# Shaping a minibinder for coiled-coil-helix-coiled-coil-helix domain-containing protein 7

The target is coiled-coil-helix-coiled-coil-helix domain-containing protein 7, from Hexapoda.

Target sequence: MFENSADLPKSTNKEERRLIVETASKQTSELNNPCLREQNLSYKCLSDNNYNKDKCIETFANYKACKEFWNKVQADRRMRGIRPSMPRPNERETIKAEYMAKFHSR

Starting binder: DDLTEDELMNLDFDGLIAYVMRKVARKYKELKASGMSTVDVLKEIGKSKGMTPEQVAEMMKNNSKEFKKELDKLNQ

The predicted pose of the binder on its target:
């Protein structure tokens, strides 16, 4: 629920304060981590399989590939002077398609 | 050490395992020191993770190297 730039409530109780901080942290993570879904799938796989890494190799590889892709995208955009260098969440599907074609054609 | 939400969300696979095993080792040590049986320790650890004692035992077995490493750190 907490997503706007409004100030935090001044007289919140402890539980409400935790919820507000938790929500803000998740939104900041989405802005900074285009692979948040893939990361969470890897963590869920571990939780579901009693932390047996061998059962989660594919989800981890997918997460790693996602991080590598977006690092390349960010580096390319920074080199070209495009701001922000990490695409905003609403632009990511379009930019992903553009860069997937670009990187694959090489 | 407890990590911030951002630090936790940015861990790689091995880092996450080590962090989880440190939390498990800390809880294990605390409960054993209070005189709790091993079975009851596993039950208590499982409550916070939504795991049965058998699942906790399997988790610790799957990660026994990391668990022992973290437990040894706490005993120093």

All structures and outcomes here are computed predictions, untested by experiment.

## The binder's second helix and its surroundings

The binder's Leu16 rests against the target's Tyr43. Is it true that Leu16→Glu would leave binding unaffected? No, predicted binding drops, and the starting design remains the incumbent, our best so far. The variant cannot be placed reliably on the target, probably because a charged group suits this nonpolar contact poorly.

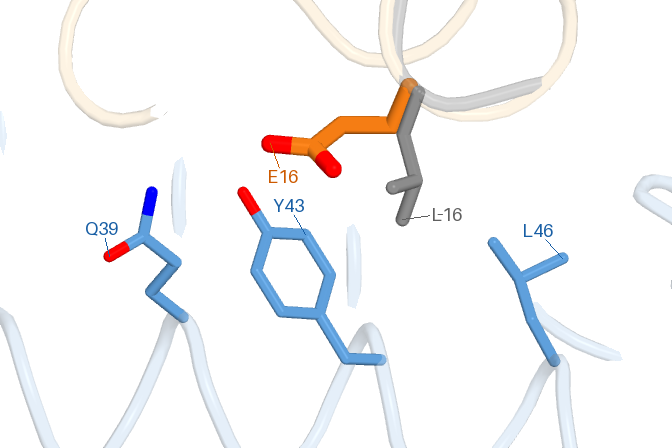
Leu16→Glu overlaid on the earlier pose, with the old side chain gray, the new one orange, and target Gln39, Tyr43 and Leu46 blue. These views use one predicted model apiece and draw its polar contacts as dashes; the discussion ignores those that don't recur across predictions.

Binder Ile17 touches target Leu46 and Tyr51, while binder Gln55 meets target Asn50. Would a variant with Ile17→Asp and Gln55→Ser outcompete the incumbent? No, it is expected to lose, and no convincing complex forms. Burying aspartate's charge is a plausible cost, though either mutation could be responsible.

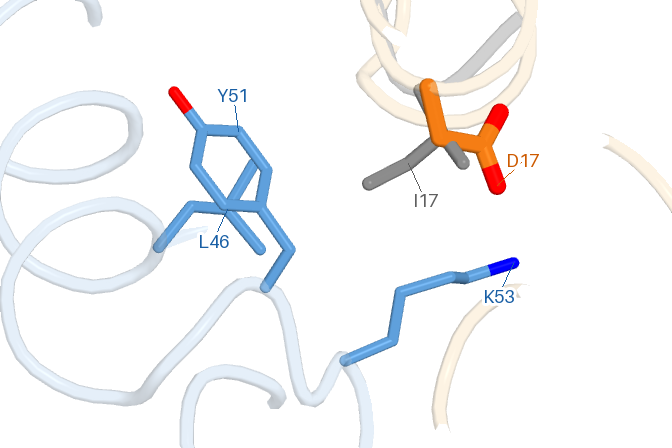
Ile17→Asp overlaid on the earlier pose, near target Leu46, Tyr51 and Lys53.

Binder Phe13 lies against target Leu46, Lys53, Cys56 and Phe60, while Lys49, on the binder's third helix, has no lasting partner. How does a variant with Phe13→Ala and Lys49→Met fare? It is predicted to fare better and becomes the incumbent. The binder shifts, with Ala13 touching only Phe60 and Met49 reaching target Tyr51. The smaller residue may ease the fit while methionine covers an aromatic ring, but this trial cannot divide the credit.

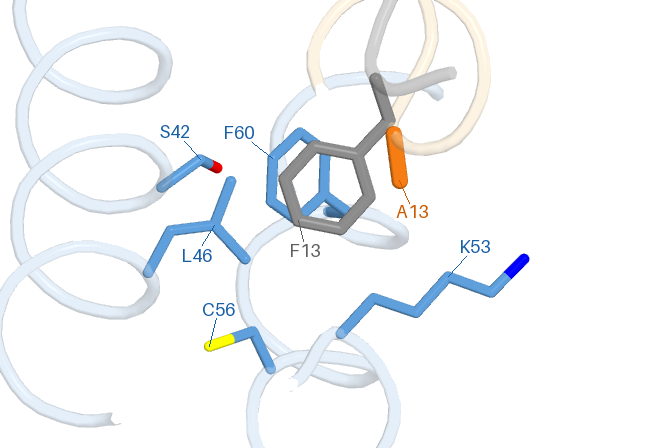
Phe13→Ala among target Leu46, Lys53, Cys56 and Phe60.

## Around the target's Asn50, Tyr51 and Phe60

Met59, on the binder's fourth helix, nestles against target Asn50 and Tyr51. How would binding shift with Met59→Gln? It is predicted to weaken greatly, with no dependable placement. Glutamine is similar in size, so the loss probably comes from putting a polar amide where a nonpolar chain covered the tyrosine.

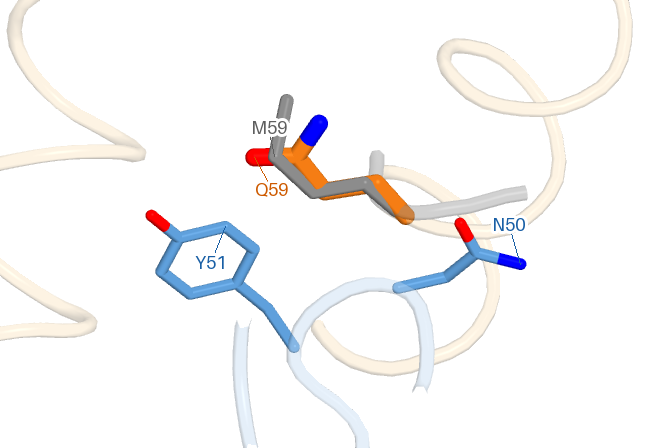
Met59→Gln beside target Asn50 and Tyr51.

Binder Asn62 hydrogen-bonds to the backbone of target Asn50. What is the impact of Asn62→Asp? Computed binding strength decreases. The binder moves, Asp62 only grazes target Asn52, and binder Glu58 loses contact with Asn50. Asparagine's side chain can donate a hydrogen bond and charged aspartate's cannot, which may explain why the same shape is not enough.

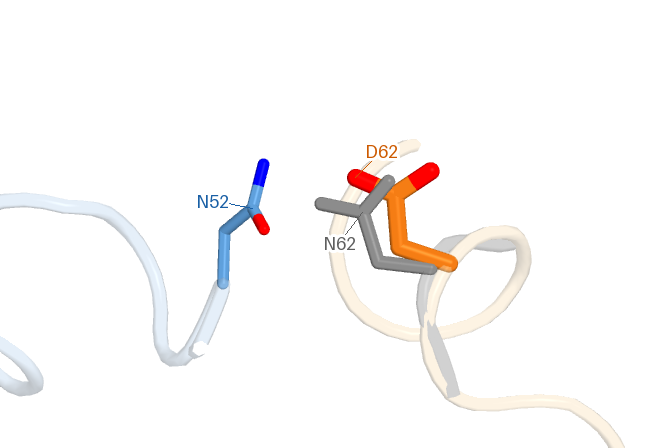
Asn62→Asp near target Asn52, with the old binder overlaid on the new pose.

With binder Ala13 on target Phe60 and that backbone bond still in place, does binding rise after Ala13→Phe and Asn62→Lys? No, predicted binding falls steeply, and no credible arrangement emerges. Lysine is probably too long to reproduce the bond, and the restored ring may disturb the fit, but their effects are entangled here.

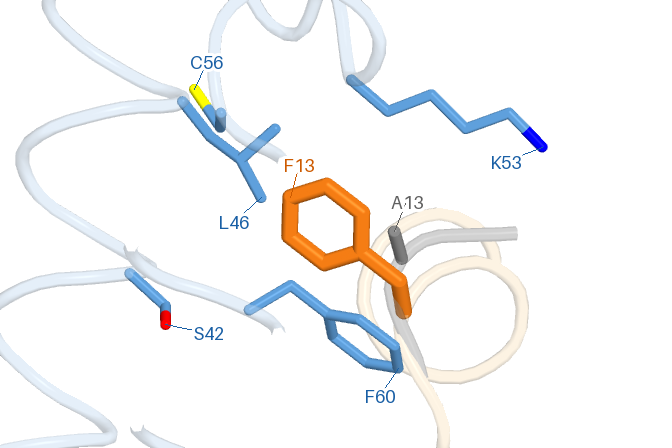
Ala13→Phe among target Leu46, Lys53, Cys56 and Phe60.

Is it true that Ala13→Tyr alone, at that same contact with target Phe60, would leave binding unaffected? No, modelled binding drops sharply, and the binder's placement becomes uncertain. A bulky ring may prevent the fit that alanine allows, with the added burden of a hydroxyl that needs a partner.

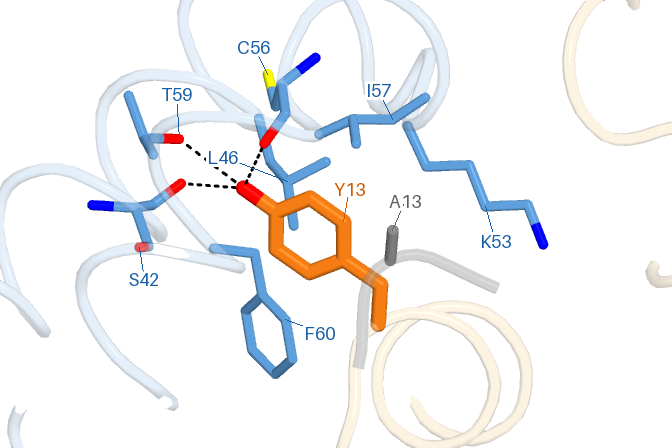
Ala13→Tyr near target Leu46, Lys53, Cys56, Ile57 and Phe60.

Binder Met49 and Met59 both touch target Tyr51, and Met59 also meets target Asn50. Would a variant with Met49→Val and Met59→Lys outcompete the incumbent? No, it is predicted to lose by a wide margin, with no reliable binding position. Valine has less reach, and lysine, like glutamine before it, brings polarity to position 59. Either could spoil the packing around Tyr51.

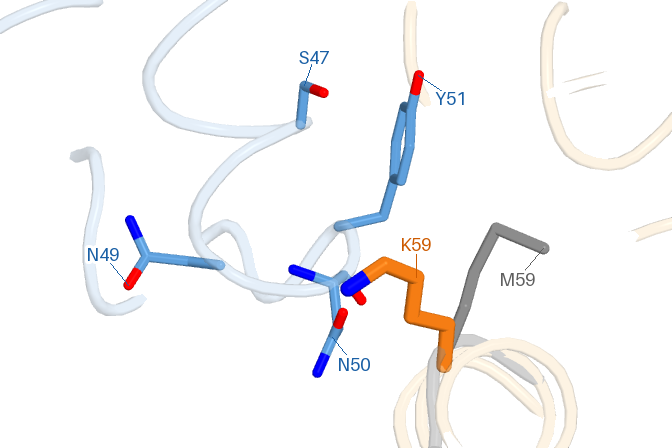
Met59→Lys overlaid on the earlier pose, beside target Ser47, Asn49, Asn50 and Tyr51.

## From the target's Tyr43 to the binder's first helix

In the incumbent, Leu16 contacts target Tyr43, Leu46 and Phe60. How, does Leu16→Phe fare? It fares better in the prediction and is carried forward. Phe16 keeps Tyr43 and Leu46 but no longer touches Phe60. Its broad ring probably fits the remaining partners well enough to outweigh that loss.

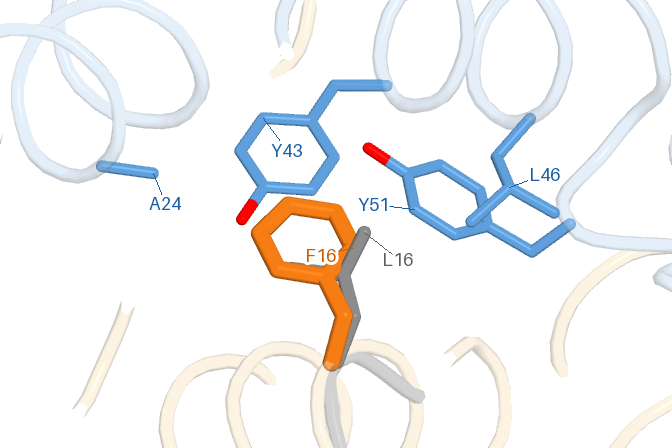
Leu16→Phe near target Tyr43, Leu46 and Tyr51, with the old binder overlaid on the new pose.

Asp12, in a binder loop, brushes target Phe60, and binder Asp14 forms a salt bridge with target Lys53. How would binding shift with Asp12→Val and Asp14→Glu? It is expected to weaken. Val12 finds target Tyr63, but Glu14 holds no steady contact. As the binder moves, its Met9 trades target Asn33 and a backbone hydrogen bond with Tyr63 for Lys53 and Phe60. Its Phe16 gains target Tyr51, and its Glu5 loses packing against target Ser29. The broken salt bridge may matter, though so much rearrangement obscures the cause.

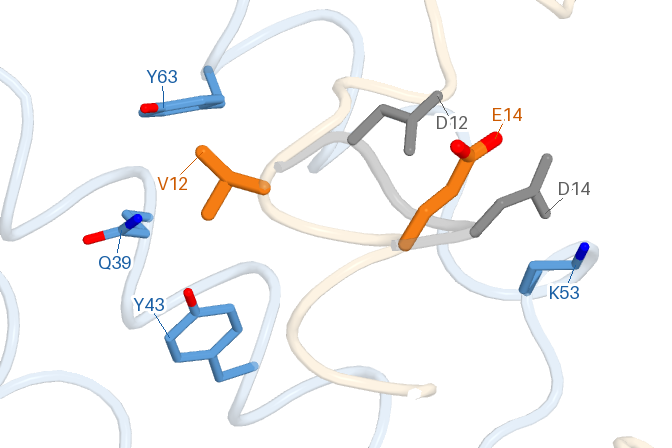
Asp12→Val and Asp14→Glu with target Gln39, Tyr43, Lys53 and Tyr63.

Binder Glu5 leans on target Thr28 and Ser29 and hydrogen-bonds to the latter's backbone. What does Glu5→Thr do to binding strength? Predicted strength decreases. The pose changes, leaving Thr5 only a faint contact with Ser29. Lost reach may contribute, as may threonine's branching close to the backbone, which suits helices poorly.

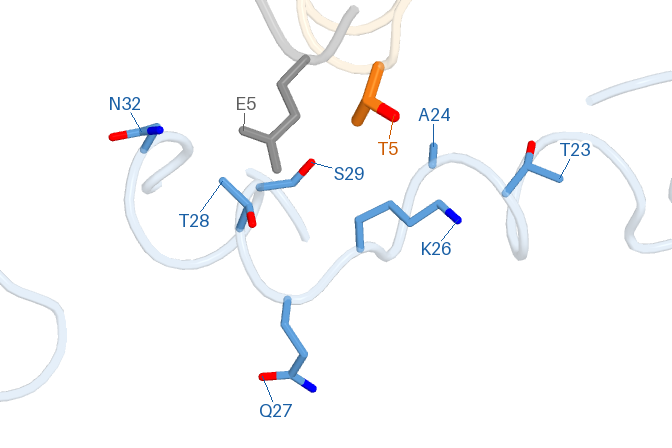
Glu5→Thr near target Gln27, Thr28, Ser29 and Asn32.

Binder Ala13 still touches target Phe60. With Phe16 now in the binder, does binding rise after Ala13→Phe alone? No, computed binding falls. Phe13 again contacts target Leu46, Lys53, Cys56 and Phe60, but the binder shifts and its Glu5 loses packing against target Ser29. A large residue here seems to gain local contacts at the expense of the overall fit.

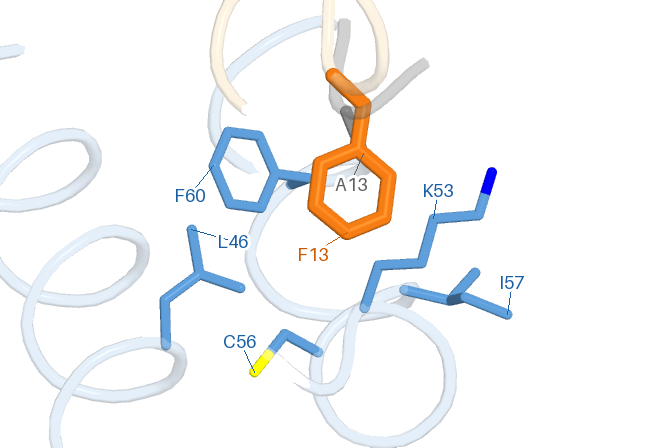
Ala13→Phe with target Leu46, Lys53, Cys56, Ile57 and Phe60.

## The target's Asn50 loop, Ser29 and Tyr43

Binder Met49 now lies against target Ile20 and Tyr51, while binder Met51 skims target Asn50. Is it true that Met49→Leu with Met51→Glu would leave binding unaffected? No, predicted binding drops. Leu49 and Glu51 make only glancing contacts, with target Arg17 and Ser47 respectively, and binder Gln55 parts from Asn50. Unbranched methionine may reach Tyr51 more easily than leucine or valine, though the new charge could also be responsible.

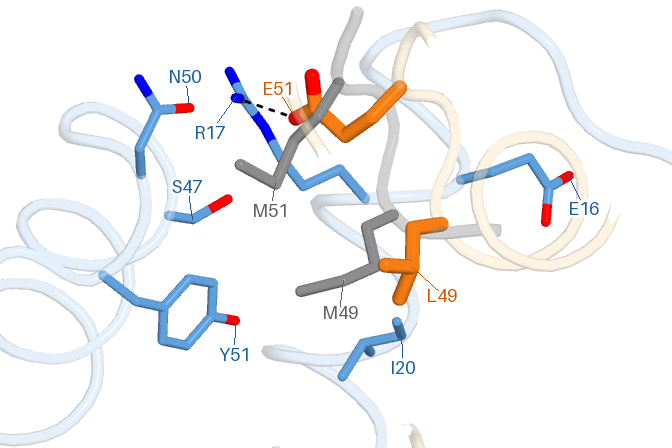
Met49→Leu and Met51→Glu near target Arg17, Ile20, Ser47, Asn50 and Tyr51.

Binder Glu5 touches target Thr28 and bonds to the backbone of Ser29, while binder Asn63 hydrogen-bonds to the backbone of target Tyr51. Would a variant with Glu5→Asp and Asn63→Leu outcompete the incumbent? No, it is expected to lose heavily. In the shifted complex, Asp5 has no stable partner, Leu63 touches Tyr51 without the bond, and binder Met59 loses target Asn50. Nonpolar contact probably cannot replace that bond, and aspartate is a short, poor helix former, so both mutations may hurt.

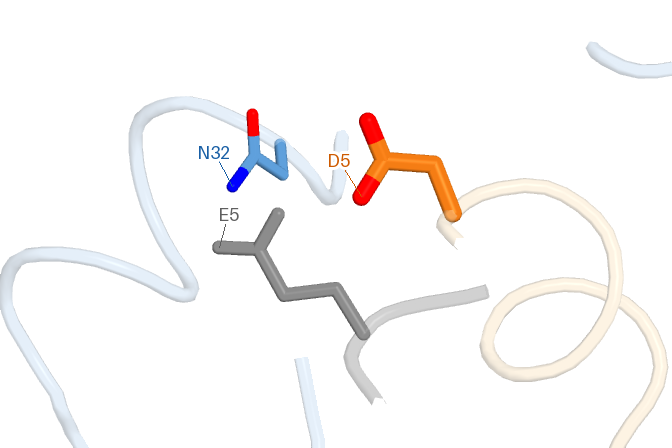
Glu5→Asp near target Asn32, with the old binder overlaid on the new pose.

Binder Glu58 sits against target Asn50. How does Glu58→Gln fare against the incumbent? It is predicted to bind better and takes over. Gln58 touches the same residue, so the contacts do not explain the gain. Perhaps a neutral amide costs less to shield from water than a carboxylate.

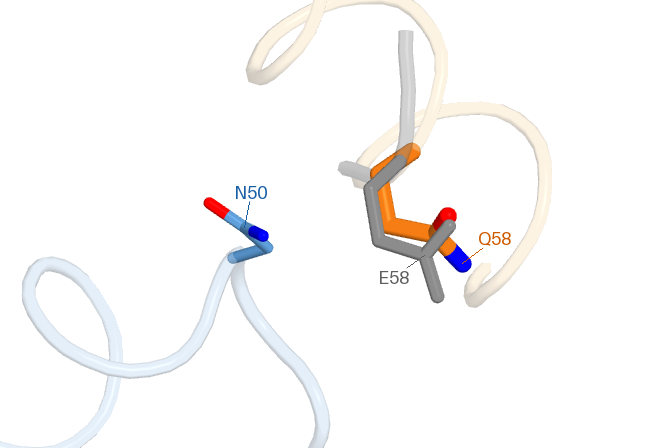
Glu58→Gln beside target Asn50.

Binder Glu5 hydrogen-bonds to target Ser29, and binder Phe16 rests on target Tyr43 and Leu46. How would binding shift with Glu5→Ala and Phe16→Tyr? It is predicted to strengthen, and both mutations are kept. Ala5 scarcely reaches Ser29, Tyr16 retains both partners, and a change in pose brings binder Ala13 against target Lys53. Alanine favors helices more than threonine or aspartate does, which may offset the lost bond, while tyrosine preserves the aromatic contact. Neither mutation can be credited alone.

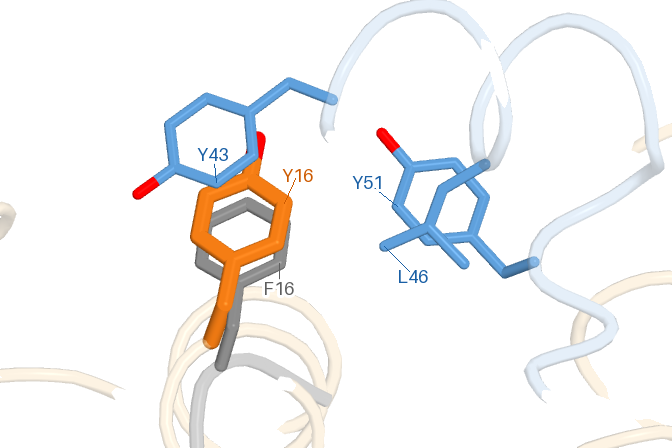
Phe16→Tyr with target Tyr43, Leu46 and Tyr51.

## The whole interface

The best design carries Glu5→Ala, Phe13→Ala, Leu16→Tyr, Lys49→Met and Glu58→Gln, and is predicted to bind far better than the starting one, in a confidently modelled complex.

Final binder: DDLTADELMNLDADGYIAYVMRKVARKYKELKASGMSTVDVLKEIGKSMGMTPEQVAQMMKNNSKEFKKELDKLNQ

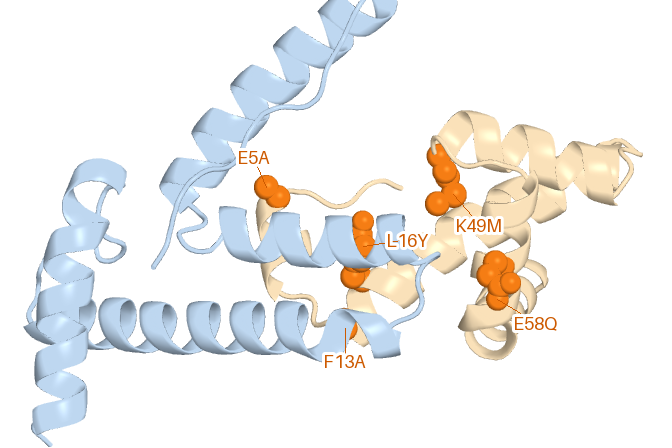
The final complex, with the target pale blue, the binder pale orange, and side chains that differ from the start as orange spheres.

What does this target want from a binder? The predictions favor nonpolar cover for its Tyr43, Leu46 and Tyr51. The binder supplies an aromatic ring at position 16 for the first two, Ile17 for Leu46, and Val20, Met49 and Met59 for Tyr51. Variants with a charge at 16, 17 or 59, or even glutamine at 59, are disfavored.

Around that core, they favor well-placed polar groups. Binder Asn62 and Asn63 bond to the target backbone at Asn50 and Tyr51, neutral glutamines at binder positions 55 and 58 rest on Asn50, and binder Asp14 pairs with target Lys53. Binder Met9 and Leu11 add backbone hydrogen bonds with target Lys67, though no trial mutates them.

The predictions also favor a small residue at binder position 13, beside target Phe60, and accept helix-friendly alanine at position 5, at least alongside Tyr16. They argue against an aromatic ring at 13, threonine at 5, and giving up the asparagines that hold the target's backbone.